Our target was the polymerase beta nucleotidyltransferase domain-containing protein from Sporomusa.

Target sequence: MMDIHPRHEHIVKTILRRHVPDAAVYAFGSRVALTAKPHSDLDLVIVGKEEIPIHCMHLLEEAFADSDLPFRVDVLDWHVIPDDFRKHIIKCREAICTGDGSR

Starting nanobody, numbered sequentially like the target: QVQLQESGGGSVQAGGSLRLSCVASGSTDDIFITDWYRQAPGKQRELVAGITSDGYTAYGDFVKGRFTISRDNAKNTVYLQMDSLKPEDTAVYYCAAIGYGGLFGGPDYWGHGTQVTVSS

In silico complex, binder last:
Amino acid sequence: MMDIHPRHEHIVKTILRRHVPDAAVYAFGSRVALTAKPHSDLDLVIVGKEEIPIHCMHLLEEAFADSDLPFRVDVLDWHVIPDDFRKHIIKCREAICTGDGSR
Amino acid sequence: QVQLQESGGGSVQAGGSLRLSCVASGSTDDIFITDWYRQAPGKQRELVAGITSDGYTAYGDFVKGRFTISRDNAKNTVYLQMDSLKPEDTAVYYCAAIGYGGLFGGPDYWGHGTQVTVSS
Repeated sequence: MMDIHPRHEHIVKTILRRHVPDAAVYAFGSRVALTAKPHSDLDLVIVGKEEIPIHCMHLLEEAFADSDLPFRVDVLDWHVIPDDFRKHIIKCREAICTGDGSR
Repeated sequence: QVQLQESGGGSVQAGGSLRLSCVASGSTDDIFITDWYRQAPGKQRELVAGITSDGYTAYGDFVKGRFTISRDNAKNTVYLQMDSLKPEDTAVYYCAAIGYGGLFGGPDYWGHGTQVTVSS
């Protein structure tokens, strides 16, 4: 589970489902390391079967910028990031306790 | 839909080895991550290892190099090679999968589990 208020999580999920419904999405950085402050950025990686078209990524970024979230949302494409970063993301997902099935 | 079937569990003496297999069927192209979880009696389920469809792996800290996850795409099978087994490794081991379209959640699909018992 991300370190994020449930109300904000709902906004994030709604935007993601609208713009990248066929992609898996993971959080990383402070929100999964449980070191986040209320205004900390939310860092996301978008995992499609293929690279997400740049236009789609721009629309997704714009949707987050126009939202009522009190923090920035930074999005990365799994297929564009370096190998070392992919390894980090997969390892760090273990820092999220997601085991209650609330999603 | 995806179905997952584990095999390879059993009883072994401490220091021994086992190889678990997880065969996926159905919409297997929709799987991004295949995980092994374990749950000992009275304990919370914990991630043992995971592997992505493009080959990235991660392990729980308690593994300490004793286990290796791998995949054979031609057989739609993910393996967990468990070496240097300890009594603390005694648990039910579950195969689990996360599909594309999943948001921040745990696995979308679960197998039925296979028992691993390590005697001292």

No affinity measurement stands behind any of this; structures and outcomes alike are computed predictions.

We began with A58→Y/I98→L on the binder. A58, in CDR2, rested against the target's I90, while I98, in CDR3, only grazed target Y26 and R93. The predicted call was reduced binding, so we kept the starting design. The tyrosine retained I90 and hydrogen-bonded to R93, and the leucine settled against Y26, but binder Y56 lost its hydrogen bond to target R86. The bulkier ring may have displaced CDR2, though either change could have been responsible.

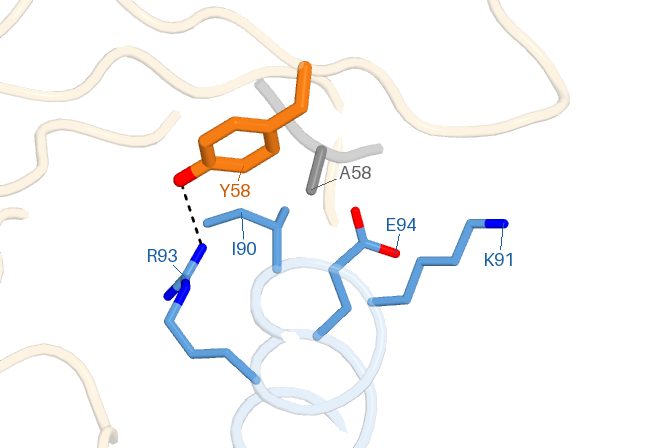
A58→Y beside target I90, K91, R93 and E94, with the old side chain gray, the new one orange and the target's residues blue. These views use one predicted model apiece and draw its polar contacts as dashes; the text goes by what most predictions agree on, which may be fewer bonds.

Next came Y56→V/G102→A. In CDR2, Y56 lay against target W78, D83, R86 and K87, hydrogen-bonding to D83 and R86. In CDR3, G102 made a backbone hydrogen bond with V25, on a target strand. The computed effect on binding was favorable, and this became the current lead. Valine kept only the packing on R86 and K87, alanine preserved the backbone bond, and binder A58 gained target K91. Perhaps a smaller residue let CDR2 settle closer, or alanine stiffened CDR3.

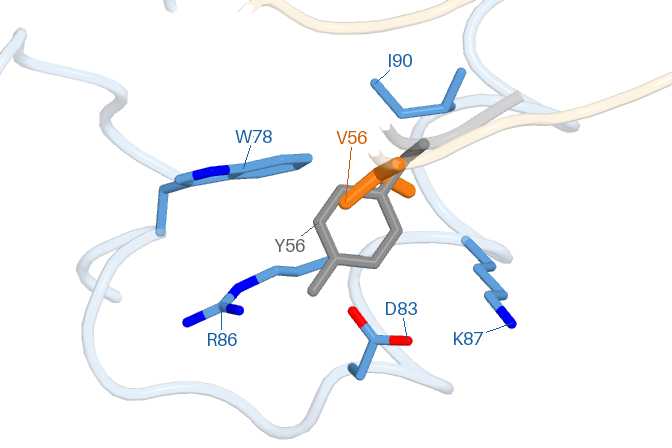
Y56→V with target W78, D83, R86, K87 and I90.

Then we tried D54→N/A102→G. D54, in CDR2, hydrogen-bonded to target W78, and A102 held the backbone link to target V25. With these changes the complex was predicted to form less readily, and we dropped both. Asparagine merely brushed target W78 and R86, while glycine kept the link. The lost hydrogen bond was a plausible cause, but so was glycine's extra flexibility.

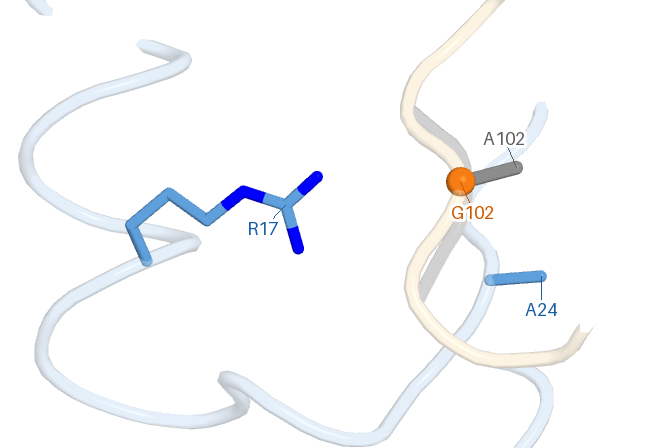
A102→G near target R17 and A24.

We looked at D54→Q on its own, again replacing the hydrogen-bond partner of target W78. The prediction was weaker binding, so aspartate stayed. Glutamine made only glancing contact with target W78 and H79. Since neither amide had kept the bond, a short, charged acceptor seemed best suited to the tryptophan.

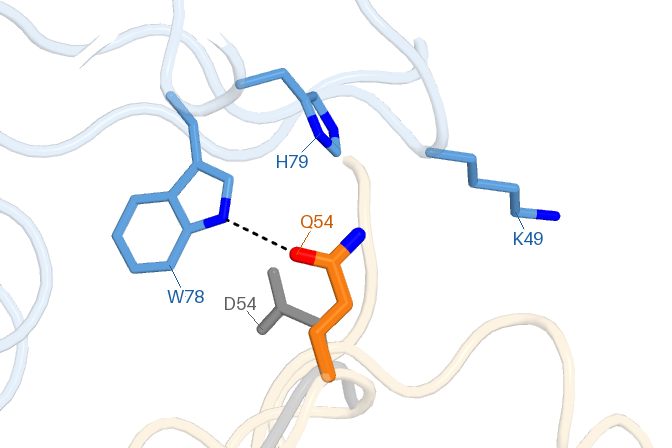
D54→Q with target K49, W78 and H79.

The following step was I98→V/L103→I, both in CDR3. I98 sat at the fringe of target Y26 and R93, while L103 nestled among target K13, L16, R17 and V25. The modelled effect on binding was favorable, and the pair joined the current lead. Both new residues had the same partners as the old, so the contacts did not explain the gain. Residues branched near the backbone favor extended conformations, which might have helped CDR3 lie along the target strand.

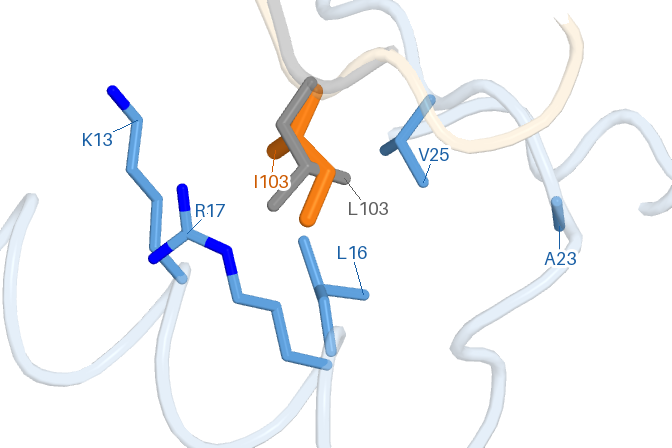
L103→I among target K13, L16, R17, A23 and V25.

We returned to CDR2 with A58→E, where alanine now touched target I90 and K91. The complex was expected to form more readily, and we carried glutamate forward. It kept I90, gave up K91 and formed a salt bridge with target R93; farther away, binder F104 picked up target E9. A slender side chain with a polar tip probably suited this spot, since it could lie along the isoleucine and still reach the arginine.

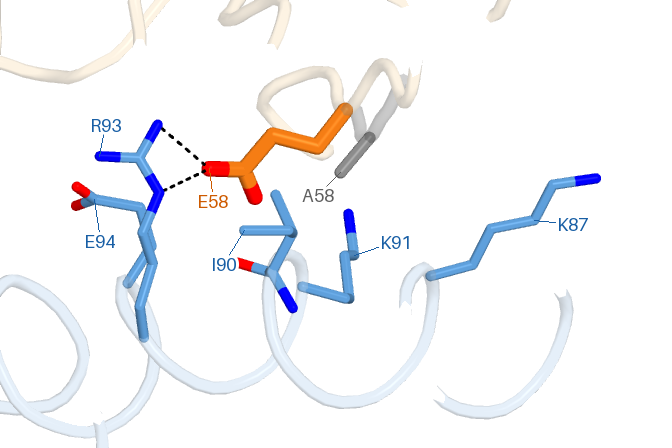
A58→E with target K87, I90, K91, R93 and E94.

Next door we tried Y59→F, at a CDR2 residue with no lasting contact with the target. The predicted call was essentially no change in binding, and tyrosine stayed. A hydrogen bond involving the backbone appeared with target K91, but brought no evident benefit. The tyrosine's hydroxyl seemed to matter little.

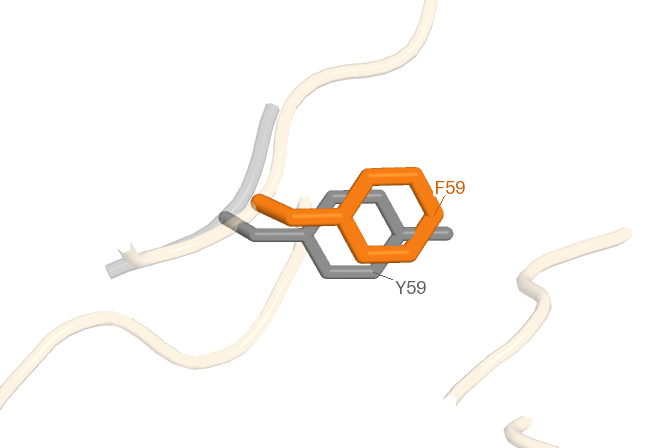
Y59→F, with no target residue close enough to be drawn.

In CDR1 we made F32→L. The phenylalanine lay against a largely hydrophobic patch of target Y26, V47, W78 and I90. The computed effect on binding was strongly unfavorable, so we kept the ring. Leucine reached only V47, and binder D54 also stopped packing against W78. Being hydrophobic was apparently not enough: spanning this patch seemed to take a broad, flat side chain.

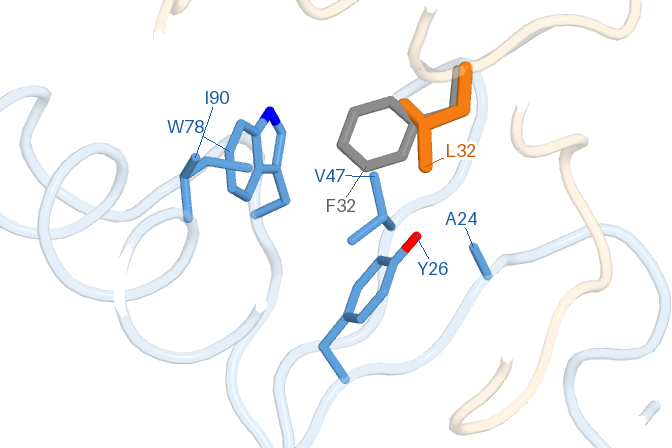
F32→L with target A24, Y26, V47, W78 and I90.

Back in CDR3 came G99→K/F104→Y. G99 just skimmed target A24. F104 sat among target M2, E9, V12, K13, V25, Y26 and L44, with a backbone hydrogen bond to V25. The complex was predicted to form less readily, and neither change survived. Lysine gained nothing new. Tyrosine held the backbone bond and reached target I96, but lost V12, Y26 and L44. Its hydroxyl may have been unwelcome in that greasy pocket, although replacing glycine could also have strained the loop.

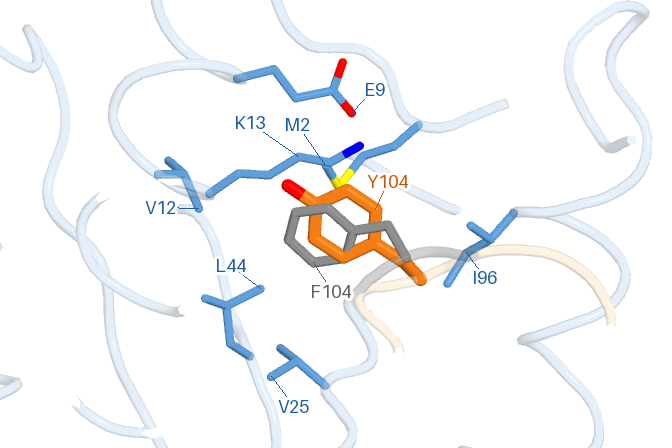
F104→Y among target M2, E9, V12, K13, V25, L44 and I96.

We then looked at T52→F, where a small CDR2 threonine fitted against target W78 and I90. The prediction was much weaker binding, and the current lead stood. Phenylalanine kept both partners and added target R93, but its neighbors paid: binder F32 lost its packing on I90, D54 on W78, and V56 on R86. The ring most likely acted as a wedge in an already filled space.

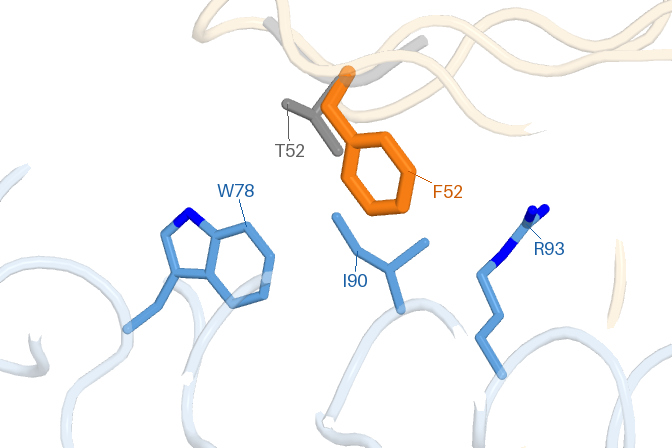
T52→F with target W78, I90 and R93.

The next step was Y100→E. This CDR3 tyrosine lay across target V47, G48 and K49. The modelled effect on binding was severely unfavorable, and we discarded the change. The variant could not be placed reliably on the target, leaving no new contacts to read. Glutamate might seem a natural partner for K49, but it probably could not replace the ring's cover over the valine and glycine.

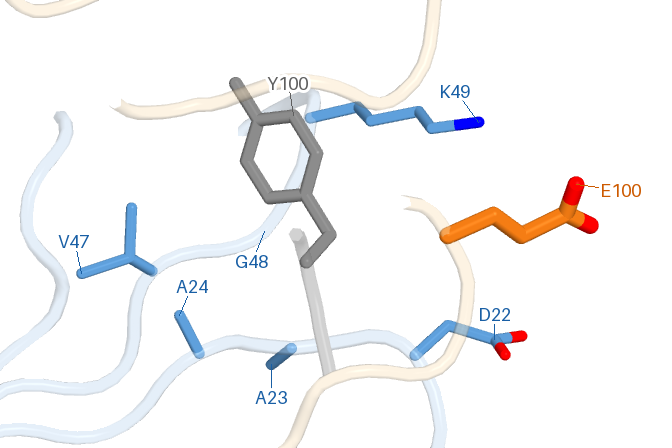
Y100→E laid onto the earlier design's pose, near target D22, A23, A24, V47, G48 and K49.

We moved to T28→V, at a CDR1 position with no steady partner on the target. The complex was expected to form about as readily as before, so threonine remained. Valine found no partner either. Trading a hydroxyl for a methyl presumably meant little outside the interface.

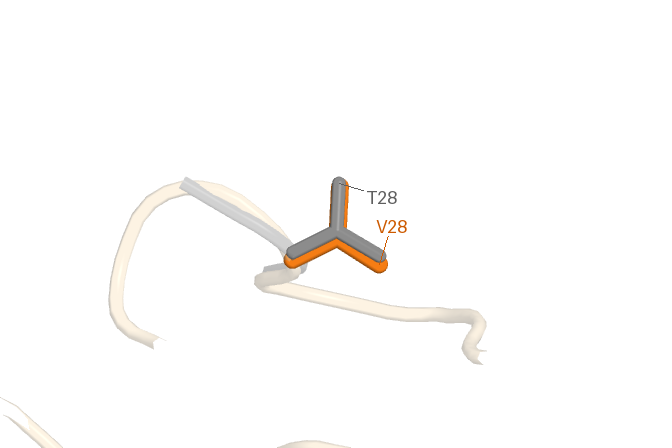
T28→V, with no target residue near enough to be drawn.

Also in CDR1 we tried I33→A, where isoleucine leaned on target R93. The predicted call was reduced binding, and we kept isoleucine. Alanine scarcely reached the arginine. The larger side chain had probably supported R93, which also formed salt bridges with binder D35 and E58.

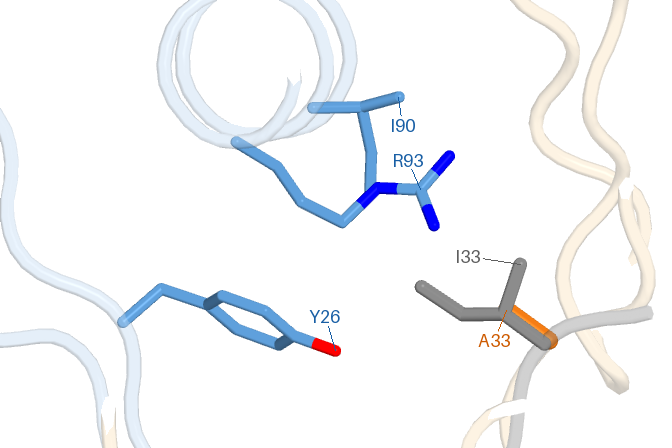
I33→A with target Y26, I90 and R93.

Then came E58→Y/Y100→Q. E58 touched target I90 and paired with R93, while Y100 covered target V47, G48 and K49. The computed effect on binding was strongly unfavorable, and both were set aside. No trustworthy arrangement of the complex emerged. The step removed a salt bridge and the ring at 100 together, so blame could not be divided, though it echoed the result with glutamate at 100.

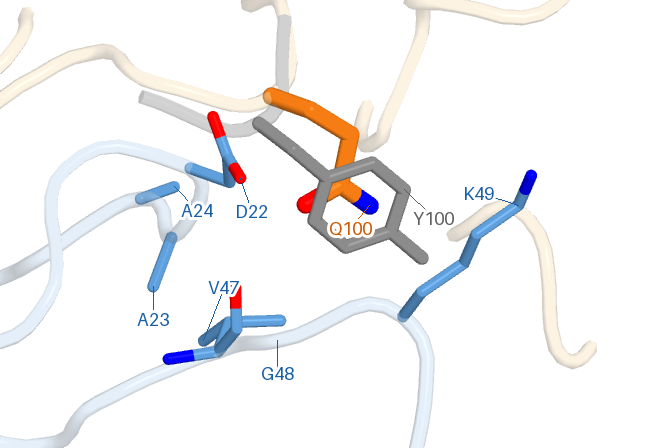
Y100→Q near target D22, A23, A24, V47, G48 and K49.

With E58→Q we removed just the charge from the residue that met target I90 and R93. The complex was predicted to form about as readily, and glutamate stayed in the current lead. Glutamine kept the packing and hydrogen-bonded to both R93 and the backbone of I90. That suggested charge was optional here, given a flexible polar side chain of this length. Tyrosine had also bonded to R93 earlier, but was much bulkier and had never been tested alone.

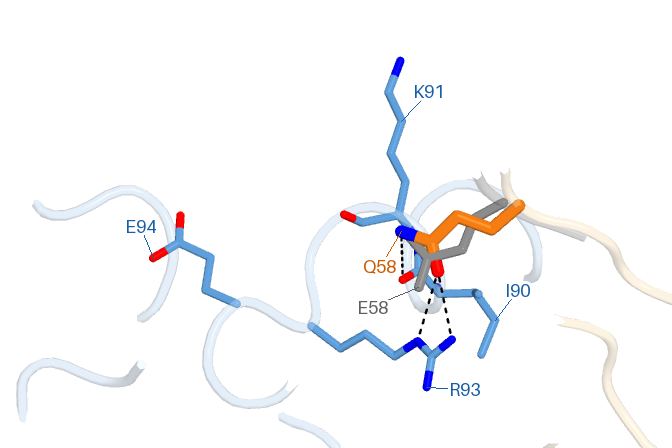
E58→Q with target I90, K91, R93 and E94.

We looked at Y100→F, taking the hydroxyl off the ring that covered target V47, G48 and K49. The prediction was no appreciable difference in binding, so we retained tyrosine. Phenylalanine lay against the same residues. Set beside the glutamate and glutamine variants, this pointed to the ring as the useful part.

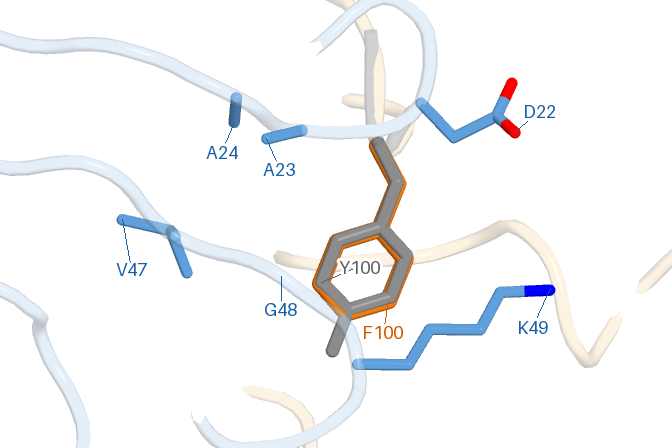
Y100→F near target D22, A23, A24, V47, G48 and K49.

We next combined T28→V/Y59→F, in CDR1 and CDR2, where neither original residue held on to the target. The modelled effect on binding was roughly null, and the current lead was unchanged. Valine again found no partner, and the backbone hydrogen bond between position 59 and target K91 reappeared. These peripheral changes seemed to offer no more together than apart.

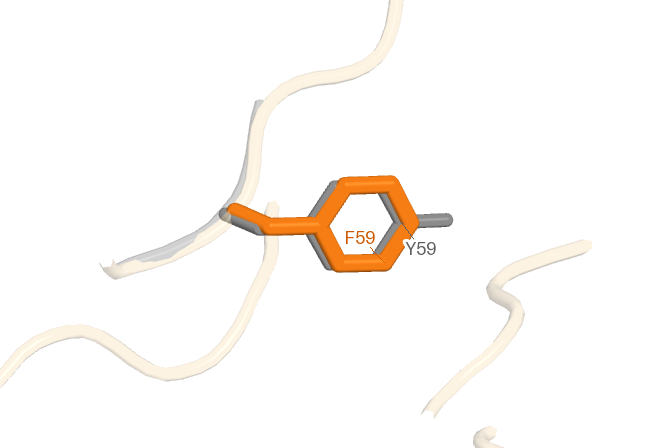
Y59→F in the paired variant, with no target residue close enough to be drawn.

Another step was D35→E/Y100→W. D35, in CDR1, formed a salt bridge with target R93, and Y100 rested on target V47, G48 and K49. The complex was expected to form far less readily, and we kept neither. The binder's position on the target became uncertain. Both changes preserved chemical class while adding size, so the longer acid may have overshot the arginine, or tryptophan may have been too large for its site. We could not tell which.

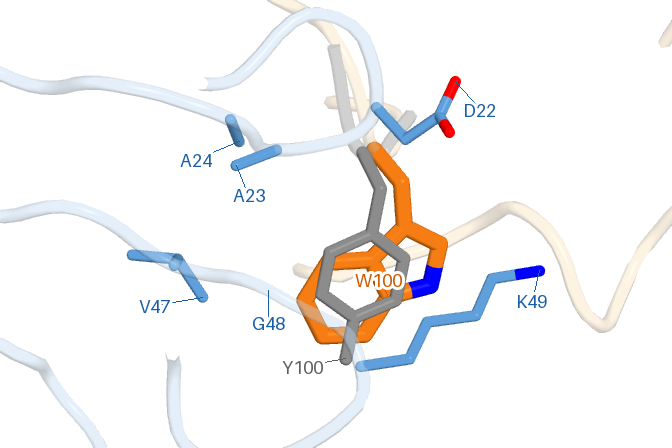
Y100→W near target D22, A23, A24, V47, G48 and K49.

We also tried I33→M, revisiting the isoleucine against target R93. The predicted call was weaker binding, so isoleucine stayed. Methionine kept R93 and even added target I90, so lost contacts were not the explanation. With alanine also unfavorable, the position seemed to prefer a compact, branched shape over a smaller or floppier one.

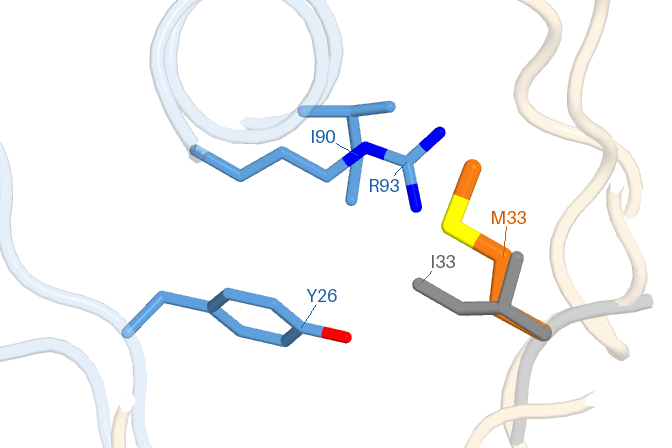
I33→M with target Y26, I90 and R93.

The best design overall carried Y56→V/A58→E/I98→V/G102→A/L103→I, and its predicted binding was far better than that of the start, with a confidently modelled interface.

Final sequence: QVQLQESGGGSVQAGGSLRLSCVASGSTDDIFITDWYRQAPGKQRELVAGITSDGVTEYGDFVKGRFTISRDNAKNTVYLQMDSLKPEDTAVYYCAAVGYGAIFGGPDYWGHGTQVTVSS

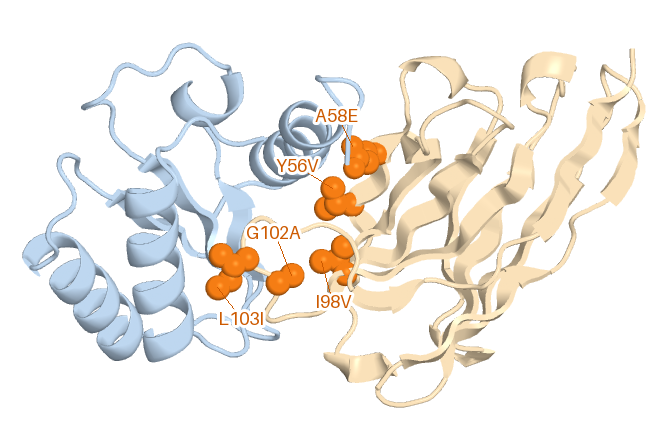
The whole final complex, with the target pale blue, the binder pale orange and the side chains that differ from the start as orange spheres.

So what did this target want? In CDR3, the predictions favored backbone pairing of binder G101 and A102 with target A23 and V25, then isoleucine at 103 against the helix bearing target K13, L16 and R17, and phenylalanine at 104 in the neighboring pocket. At 100, they favored tyrosine or phenylalanine over target V47, G48 and K49.

Around target W78 and I90, they favored phenylalanine at binder 32, a small residue at 52 and aspartate at 54. Target R93 was best served by isoleucine at 33, aspartate at 35 and glutamate or glutamine at 58. Binder D30 and framework Y37 added polar links to target K49 and E94, though neither was varied. Valines at 56 and 98, like A102 and I103, arrived in paired changes, so their individual worth remained open.

The predictions argued most strongly against shrinking the ring at 32, crowding 52 or putting an acid at 100, and they showed no gain from the changes at 28 and 59. Above all they favored fit, since an added contact was of little use when it cost the neighbors theirs.